Side-chain fit in a minibinder against the toxin CcdB

The site on the bacterial toxin CcdB posed a problem of mixed chemistry. Aliphatic and aromatic side chains lay beside charged groups and loop backbone, so a binder had to cover nonpolar surface while leaving the polar groups with partners or access to water.

Target sequence: MGGGRGPALREVPAVLMRFDVHRVAGSDVTLALKVQSDFHDHLDTCVVVPLIPLARTKMKPALRLQPVFNVAGQPYMLATPALASVPVGDLGDRVGSLADQHSVIVDALDFLFQGF

Starting binder, 66 residues: SGLDLSDKTLVRLAAAVAKFNEKLRAQGIDPDSFIYAKGPVTEEDEKAFEKWFRDLFAFLKKELGT

A model of the two together, with the target as the first chain:
Amino acid sequence: MGGGRGPALREVPAVLMRFDVHRVAGSDVTLALKVQSDFHDHLDTCVVVPLIPLARTKMKPALRLQPVFNVAGQPYMLATPALASVPVGDLGDRVGSLADQHSVIVDALDFLFQGF
Amino acid sequence: SGLDLSDKTLVRLAAAVAKFNEKLRAQGIDPDSFIYAKGPVTEEDEKAFEKWFRDLFAFLKKELGT
């Protein structure tokens, strides 16, 4: 039983916008970048890419595949090969947006998908 | 935003990565071990990541037909 669309729209948590950055249930260190735009067709899950504090990664960032972004004053690497579908309920508070970096993010995903 | 091929492609890509990682787990290999560091990164860590990525990349090309 969800609320009706009218009342639920007033009380629904903030819309999950593409390229919003969220905390993840069970981790206060790793963040999740929402890369899937169409949430309507997959009510229970969405595709995210982990953002990992740069000090916690095993490799030097590959600028194209694993770009580094500043989120809340700290550097995070986009761990593009670790993308995953996660339950929407695992996404916590929104901590920022990387929508202004969308072309870099999409290029990283295209690189992984197309194999360059 | 409406339903588009980009979202369907992302779902397919995530599923293929999950399938690759399940194969590693079946072999007793934790896929997170290639990504997250516990301490200073060594040359062997970098070589292991490069092999993992190369194998993942080959798997994705085969699985997704790119």
């Amino acid at each position: 039983m969800g609320g009706g669309r009218g009342p639920a729209l007033r009380e629904v948590p903030a819309v999950l916008m593409r390229f919003d950055v969220h905390r993840v249930a069970g981790s206060d260190v790793t963040l999740a970048l929402k890369v899937q735009s169409d949430f309507h067709d997959h009510l229970d899950t969405c595709v995210v890419v982990p953002l990992i504090p740069l000090a916690r990664t095993k490799m030097k960032p590959a600028l194209r595949l694993q770009p580094v972004f500043n989120v809340a004053g700290q550097p995070y690497m986009l761990a593009t090969p670790a993308l995953a579908s996660v339950p929407v309920g695992d996404l916590g508070d929104r901590v920022g947006s990387l929508a202004d970096q969308h072309s870099v993010i999409v290029d990283a995903l295209d690189f992984l998908f197309q194999g360059f | 935003s409406g339903l588009d091929l980009s979202d369907k492609t992302l779902v397919r890509l995530a599923a293929a990565v999950a399938k690759f990682n399940e194969k590693l787990r079946a072999q007793g290999i934790d896929p997170d071990s290639f990504i997250y560091a516990k301490g200073p990164v060594t040359e062997e860590d970098e070589k292991a990541f490069e092999k993992w990525f190369r194998d993942l990349f080959a798997f994705l090309k085969k699985e997704l037909g790119t």

All structures and binding effects described here were predicted by computation, and none was measured. In the starting model, binder helix 1 lay against target V35, V47 and L83 and the target helix bearing L109, L112 and F113. Binder helix 2 and the following loop met the target loop around K58, while helix 3 ran from there toward target F113. In each round a script made substitutions in the incumbent, the best design so far, and the variant was ranked against it.

Round 1. L10P ranked far lower than the starting design. Binder L10, in helix 1, had nestled among target V35, V47 and L109, and with proline the binder could not be placed reliably. Proline lacks both leucine's reach and the amide hydrogen that a helix needs, so packing and helix geometry may both have suffered.

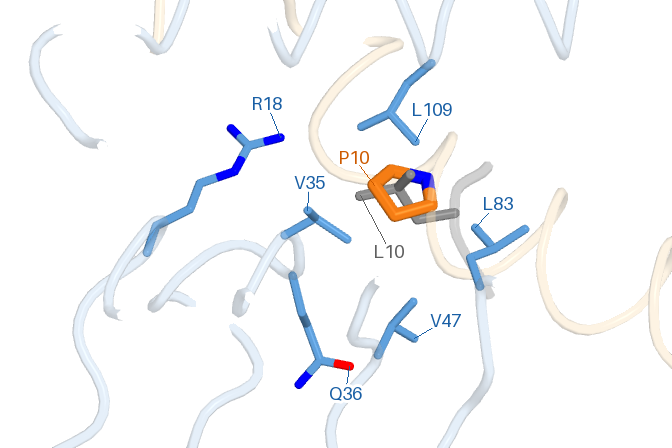
Binder L10P near target V35, V47 and L109, with the old side chain in gray, the new one in orange and target residues in blue. Each close-up shows one of several predicted models, with close polar atoms joined by dashes; some don't hold up in repeat predictions, and the text doesn't count them.

Round 2. V11N/V17W also ranked far lower, and gave no dependable model of the complex. In binder helix 1, V11 had only grazed target Q36 and V47, whereas V17 had rested on target L83. Tryptophan may have been too bulky, and asparagine is a poor helix former, but their effects could not be separated.

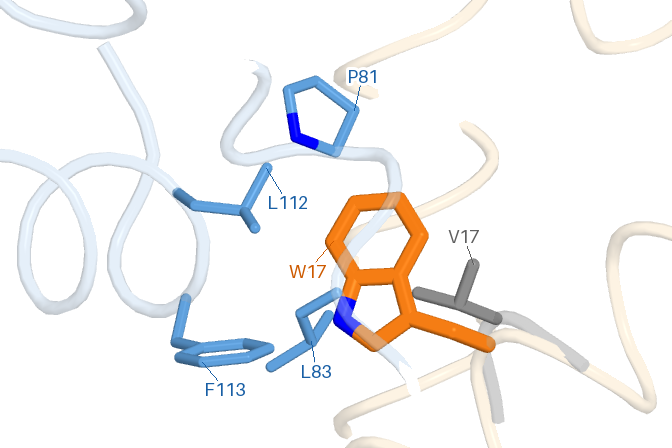
Binder V17W with target P81, L83, L112 and F113.

Round 3. With L10E/L60W, the design ranked far lower. Binder L10 had occupied its aliphatic patch, and L60 in helix 3 had touched target L112. The variant's placement was too uncertain to assign new contacts. Burying a carboxylate among hydrocarbon side chains is costly, though crowding by the tryptophan could also have contributed.

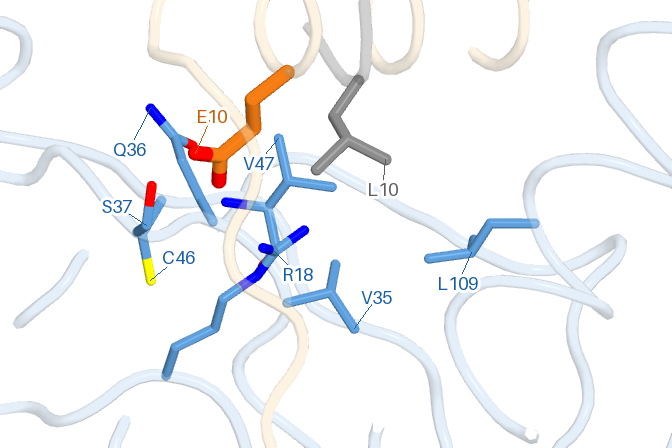
Binder L10E, laid onto the earlier design's pose, with target R18, V35, V47 and L109.

Round 4. D45L/L64F, both in helix 3, ranked lower. Binder D45 had formed a salt bridge with target K58, whereas leucine found no steady partner. Binder F64 touched target F113, as L64 had. Although binder E46 now met K58, the backbone hydrogen bonds from binder S33, I35 and A37 to target K58 and R56 disappeared. The salt bridge may have helped to hold that loop in register, but D45L was never tested alone.

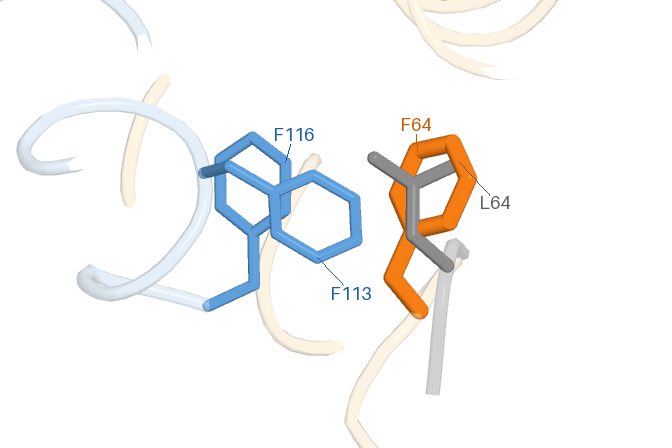
Binder L64F beside target F113 and F116.

Round 5. L3R/I35L ranked about level with the incumbent. Binder R3 brushed target V106, where leucine had made no lasting contact. In helix 2, binder L35 leaned on target I52 but lacked the backbone hydrogen bond that I35 had made to target K58. Binder D7 gained a hydrogen bond to target H40, while binder D45 lost its salt bridge, so gains and losses may have cancelled.

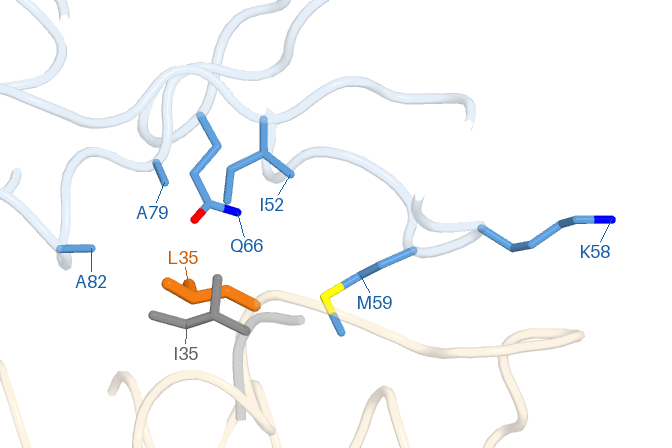
Binder I35L among target I52, K58, M59 and A82.

Round 6. G2N/T66M left the ranking essentially unchanged. Neither of these positions, at opposite ends of the binder, had engaged the target steadily. Afterwards binder N2 skimmed target V106 and D110, M66 lay against target F113, and D7 reached target H40. Contacts made by mobile chain ends may have been worth little.

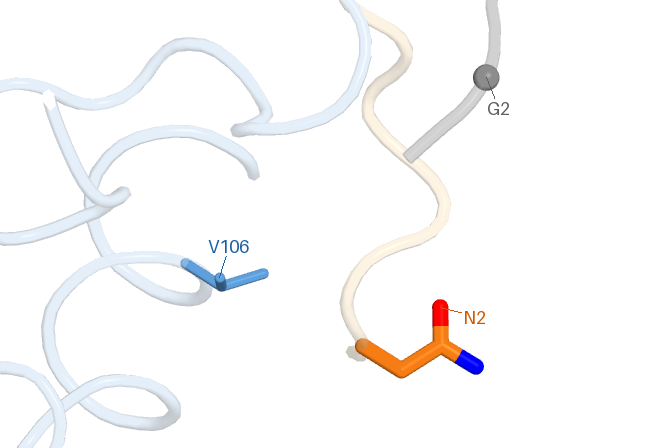
Binder G2N near target V106, with the old binder laid onto the new pose.

Round 7. L10H ranked far lower. Leucine's fit against target V35, V47 and L109 gave way to a complex with no reliable arrangement. Histidine can sit in a helix, so backbone disruption of the proline kind could not explain every result here. The simplest shared reading was that this patch favored a nonpolar side chain of leucine's shape.

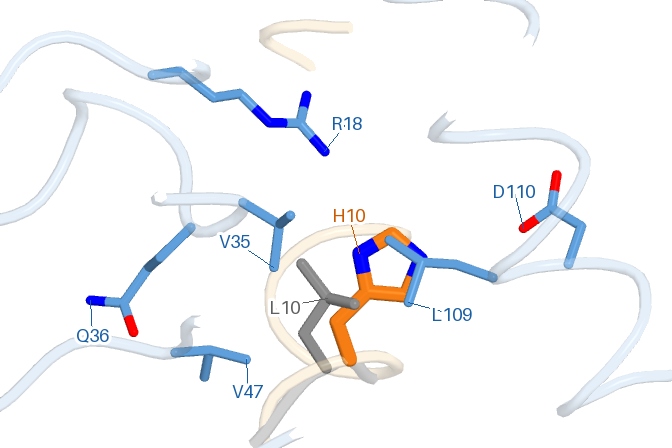
Binder L10H with target V35, V47, L109 and D110.

Round 8. S1T/I35L ranked about the same, leaving the starting design as the incumbent. Neither serine nor threonine at binder position 1 held a target contact. Binder L35 again met target I52, this time keeping the backbone hydrogen bond to target K58. A main-chain bond can be made by either isomer, which may explain the tolerance.

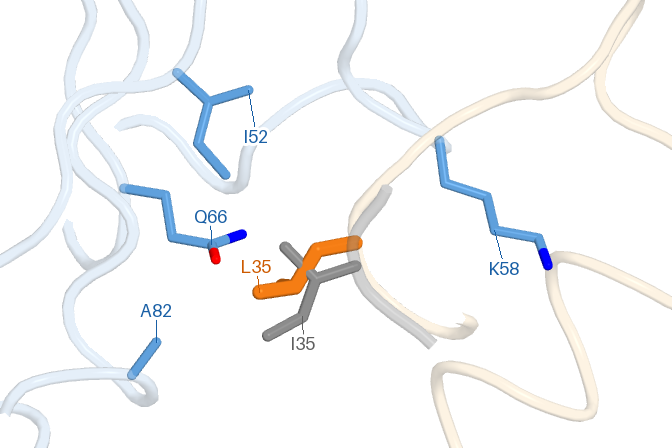
Binder I35L beside target I52, K58, Q66 and A82.

Round 9. L3R/L13M ranked higher and became the incumbent. Binder M13 touched the same target residues as leucine had: L83, L112 and F113. Binder R3 made glancing contact with target D110 and Q114, where L3 had made no steady contact. A positive charge near D110 or methionine's flexibility might have helped, but neither was isolated, and L3R had brought no net gain alongside I35L.

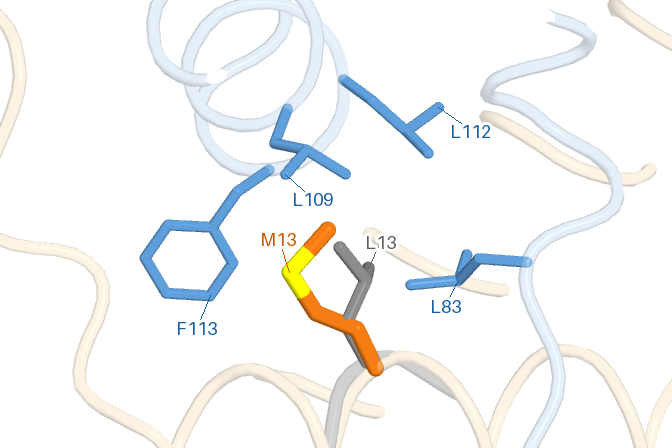
Binder L13M with target L83, L109, L112 and F113.

Round 10. F49V ranked higher and was carried forward. Binder F49 in helix 3 had lain on target M59, and valine touched both K58 and M59. Binder I35 gained a backbone hydrogen bond to target T57, binder F53 shifted from target L65 to M59, and binder F57 took up L65. This single substitution earned the credit, probably because a smaller side chain let the binder settle against the target loop.

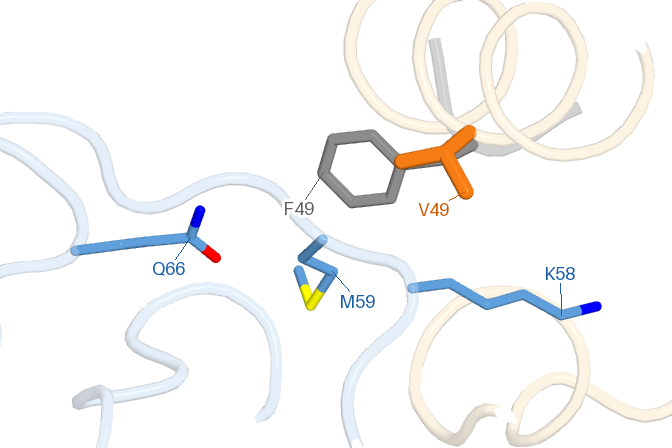
Binder F49V next to target K58, M59 and Q66.

Round 11. F34E/F53Y ranked far lower than the new incumbent, with no trustworthy placement on the target. Binder F34 had only brushed target K58 and M59, while F53 had pressed against target M59, Q66 and P81. Tyrosine may have buried an unpaired hydroxyl, or glutamate may have removed support for the binder's own fold.

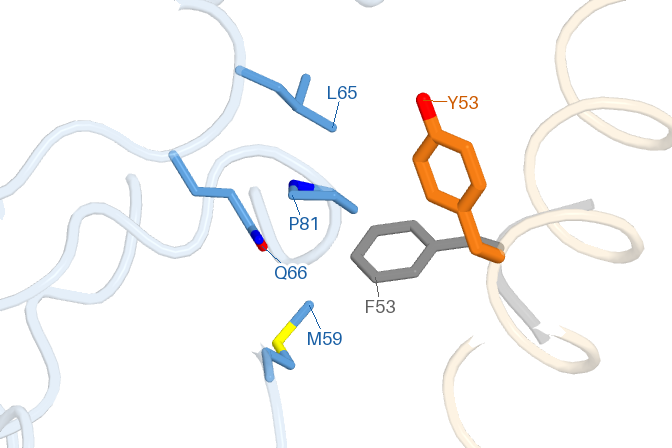
Binder F53Y, laid onto the earlier design's pose, with target M59, L65, Q66 and P81.

Round 12. T66Q made no appreciable difference to the ranking and was not kept. In the incumbent, binder T66 had touched target F113 and Q114 and hydrogen-bonded to the F113 backbone. Glutamine maintained none of this, and binder D7 also lost contact with target D38, giving up a backbone hydrogen bond along with a close approach of like charges. The terminal contacts again appeared dispensable.

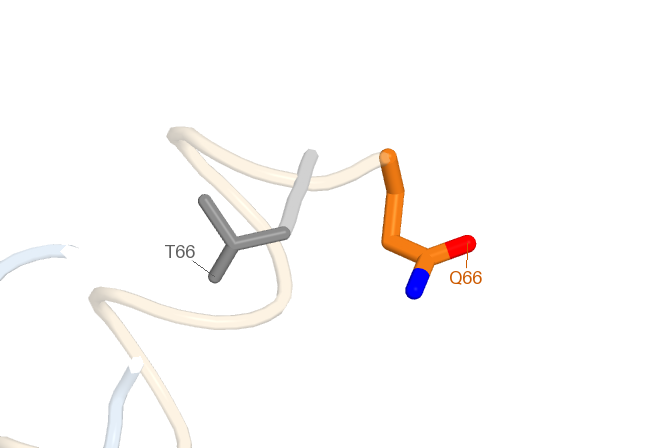
Binder T66Q, with the old binder laid onto the new pose and no target residue near enough to be drawn.

Round 13. K61R ranked on a par with the incumbent, which stayed in place. Binder K61 in helix 3 had lain against target F116, whereas arginine only grazed target G115. Elsewhere, binder A37 gained contact with target K58. The substitution preserved the charge, and the exact contact at this edge seemed to matter little.

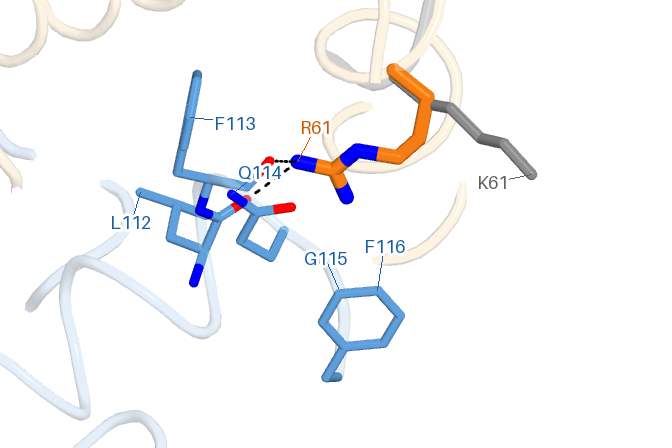
Binder K61R near target Q114, G115 and F116.

Round 14. A14F/F57L ranked far lower. Binder A14 had fitted against target V47, L83 and A84, whereas phenylalanine met A84 and S85, and binder L10 lost V47. Binder F57 had spanned target L65, L112 and F116, but leucine retained only F116. Added bulk may have propped helix 1 away while helix 3 lost coverage, although the share of each remained unknown.

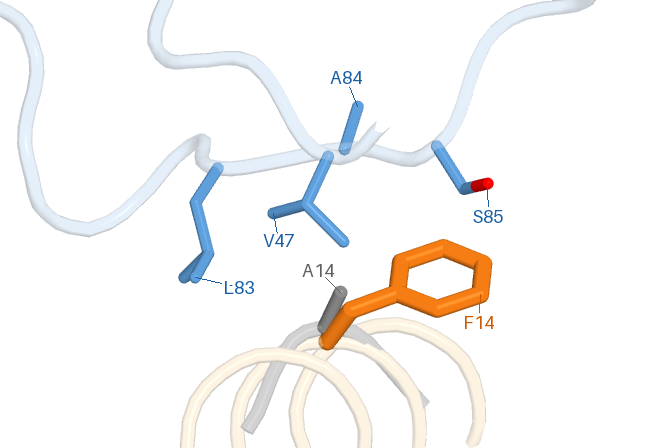
Binder A14F with target V47, L83, A84 and S85.

Round 15. T9E/M13L ranked higher, and both substitutions were kept. Binder E9 lay on target F113 as threonine had, and the restored L13 retained target L83, L112 and F113. The differences appeared elsewhere: the backbones of binder G2 and R3 hydrogen-bonded to target D107 and D110, respectively, and binder D4 formed a salt bridge with target R18. Binder D7 lost hydrogen bonds to target S37 and the D38 backbone but escaped the like charge of D38. A better-seated N-terminus may have accounted for the gain, which the contacts at the substituted positions did not explain.

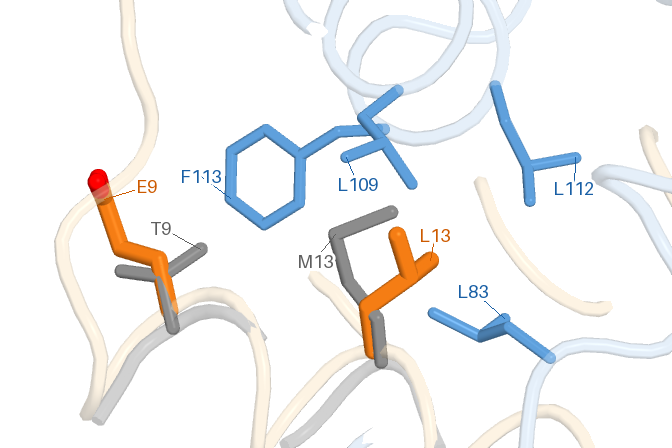
Binder T9E/M13L with target L83, L109, L112 and F113.

Round 16. With S1R the ranking held about steady, and the incumbent remained. Arginine at the binder's tip, like serine, made only marginal contact with target D107, while binder D7 regained its hydrogen bond to target S37. No salt bridge to D107 appeared, perhaps because the exposed terminus was too mobile.

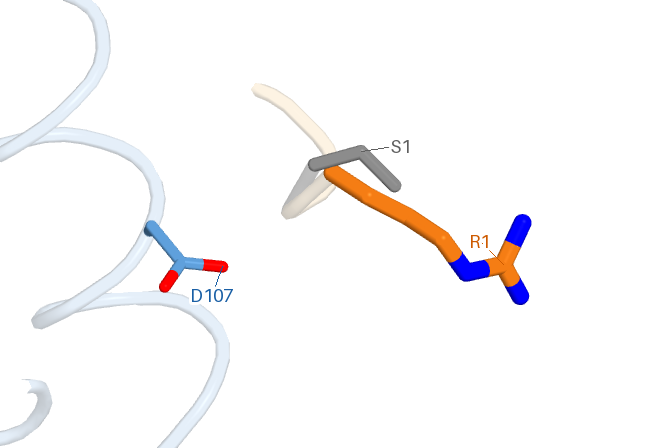
Binder S1R near target D107.

Round 17. V11L/L13Q ranked far lower. Binder L11 rested on target V47, which valine had merely skimmed, and Q13 still lay against target L83, L112 and F113. However, binder R3 and L5 lost their contacts with target D110, and binder E9 lost target F113. An amide in a nonpolar site that had accepted leucine and methionine was the likelier cause, though V11L could not be excluded.

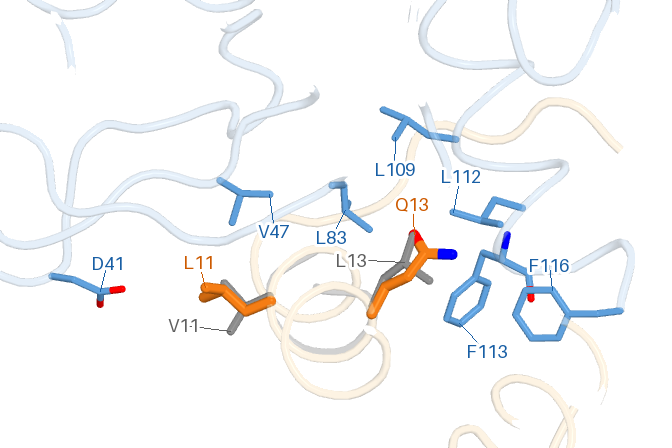
Binder V11L/L13Q with target V47, L83, L112 and F113.

The best design overall came from round 15 and differed from the start by L3R/T9E/F49V. It ranked far higher than the start, and its interface was predicted with confidence.

Final binder: SGRDLSDKELVRLAAAVAKFNEKLRAQGIDPDSFIYAKGPVTEEDEKAVEKWFRDLFAFLKKELGT

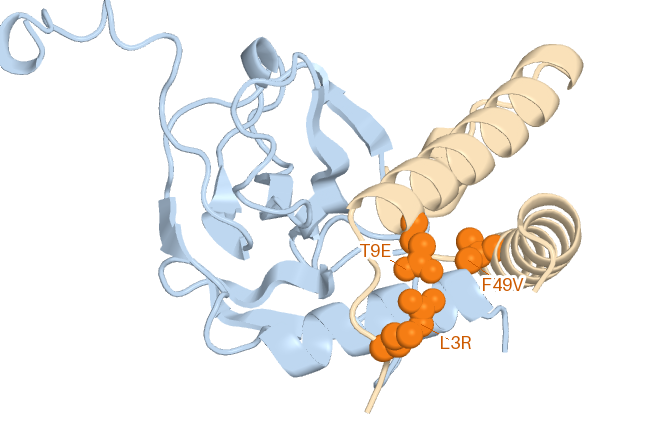
The whole final complex, with the target in pale blue, the binder in pale orange and side chains that differ from the start as orange spheres.

Taken together, the predictions favored a nonpolar face on binder helix 1: leucine at position 10 against target V35, V47 and L109, and leucine or methionine at 13 against target L83, L112 and F113, with compact A14 and V17 alongside. On helix 3 they favored valine over phenylalanine at 49, and the best design kept F53, F57 and L60 across target M59, L65, P81 and L112. Around this core, binder S33, I35 and A37 made backbone hydrogen bonds to the target's R56 to K58 loop, while acidic binder D45 and D4 paired with target K58 and R18, respectively. Binder R3 and E9 belonged to the favored combination, though neither was tested alone.

The clearest things to avoid were proline and histidine at binder position 10. Paired substitutions also argued, less directly, against polar side chains at 10 and 13, large aromatics at 14, 17 and 60, and replacing F34, D45, F53 or F57. Changes at the very tips of the binder, and conservative ones at 35 and 61, did little to predicted binding.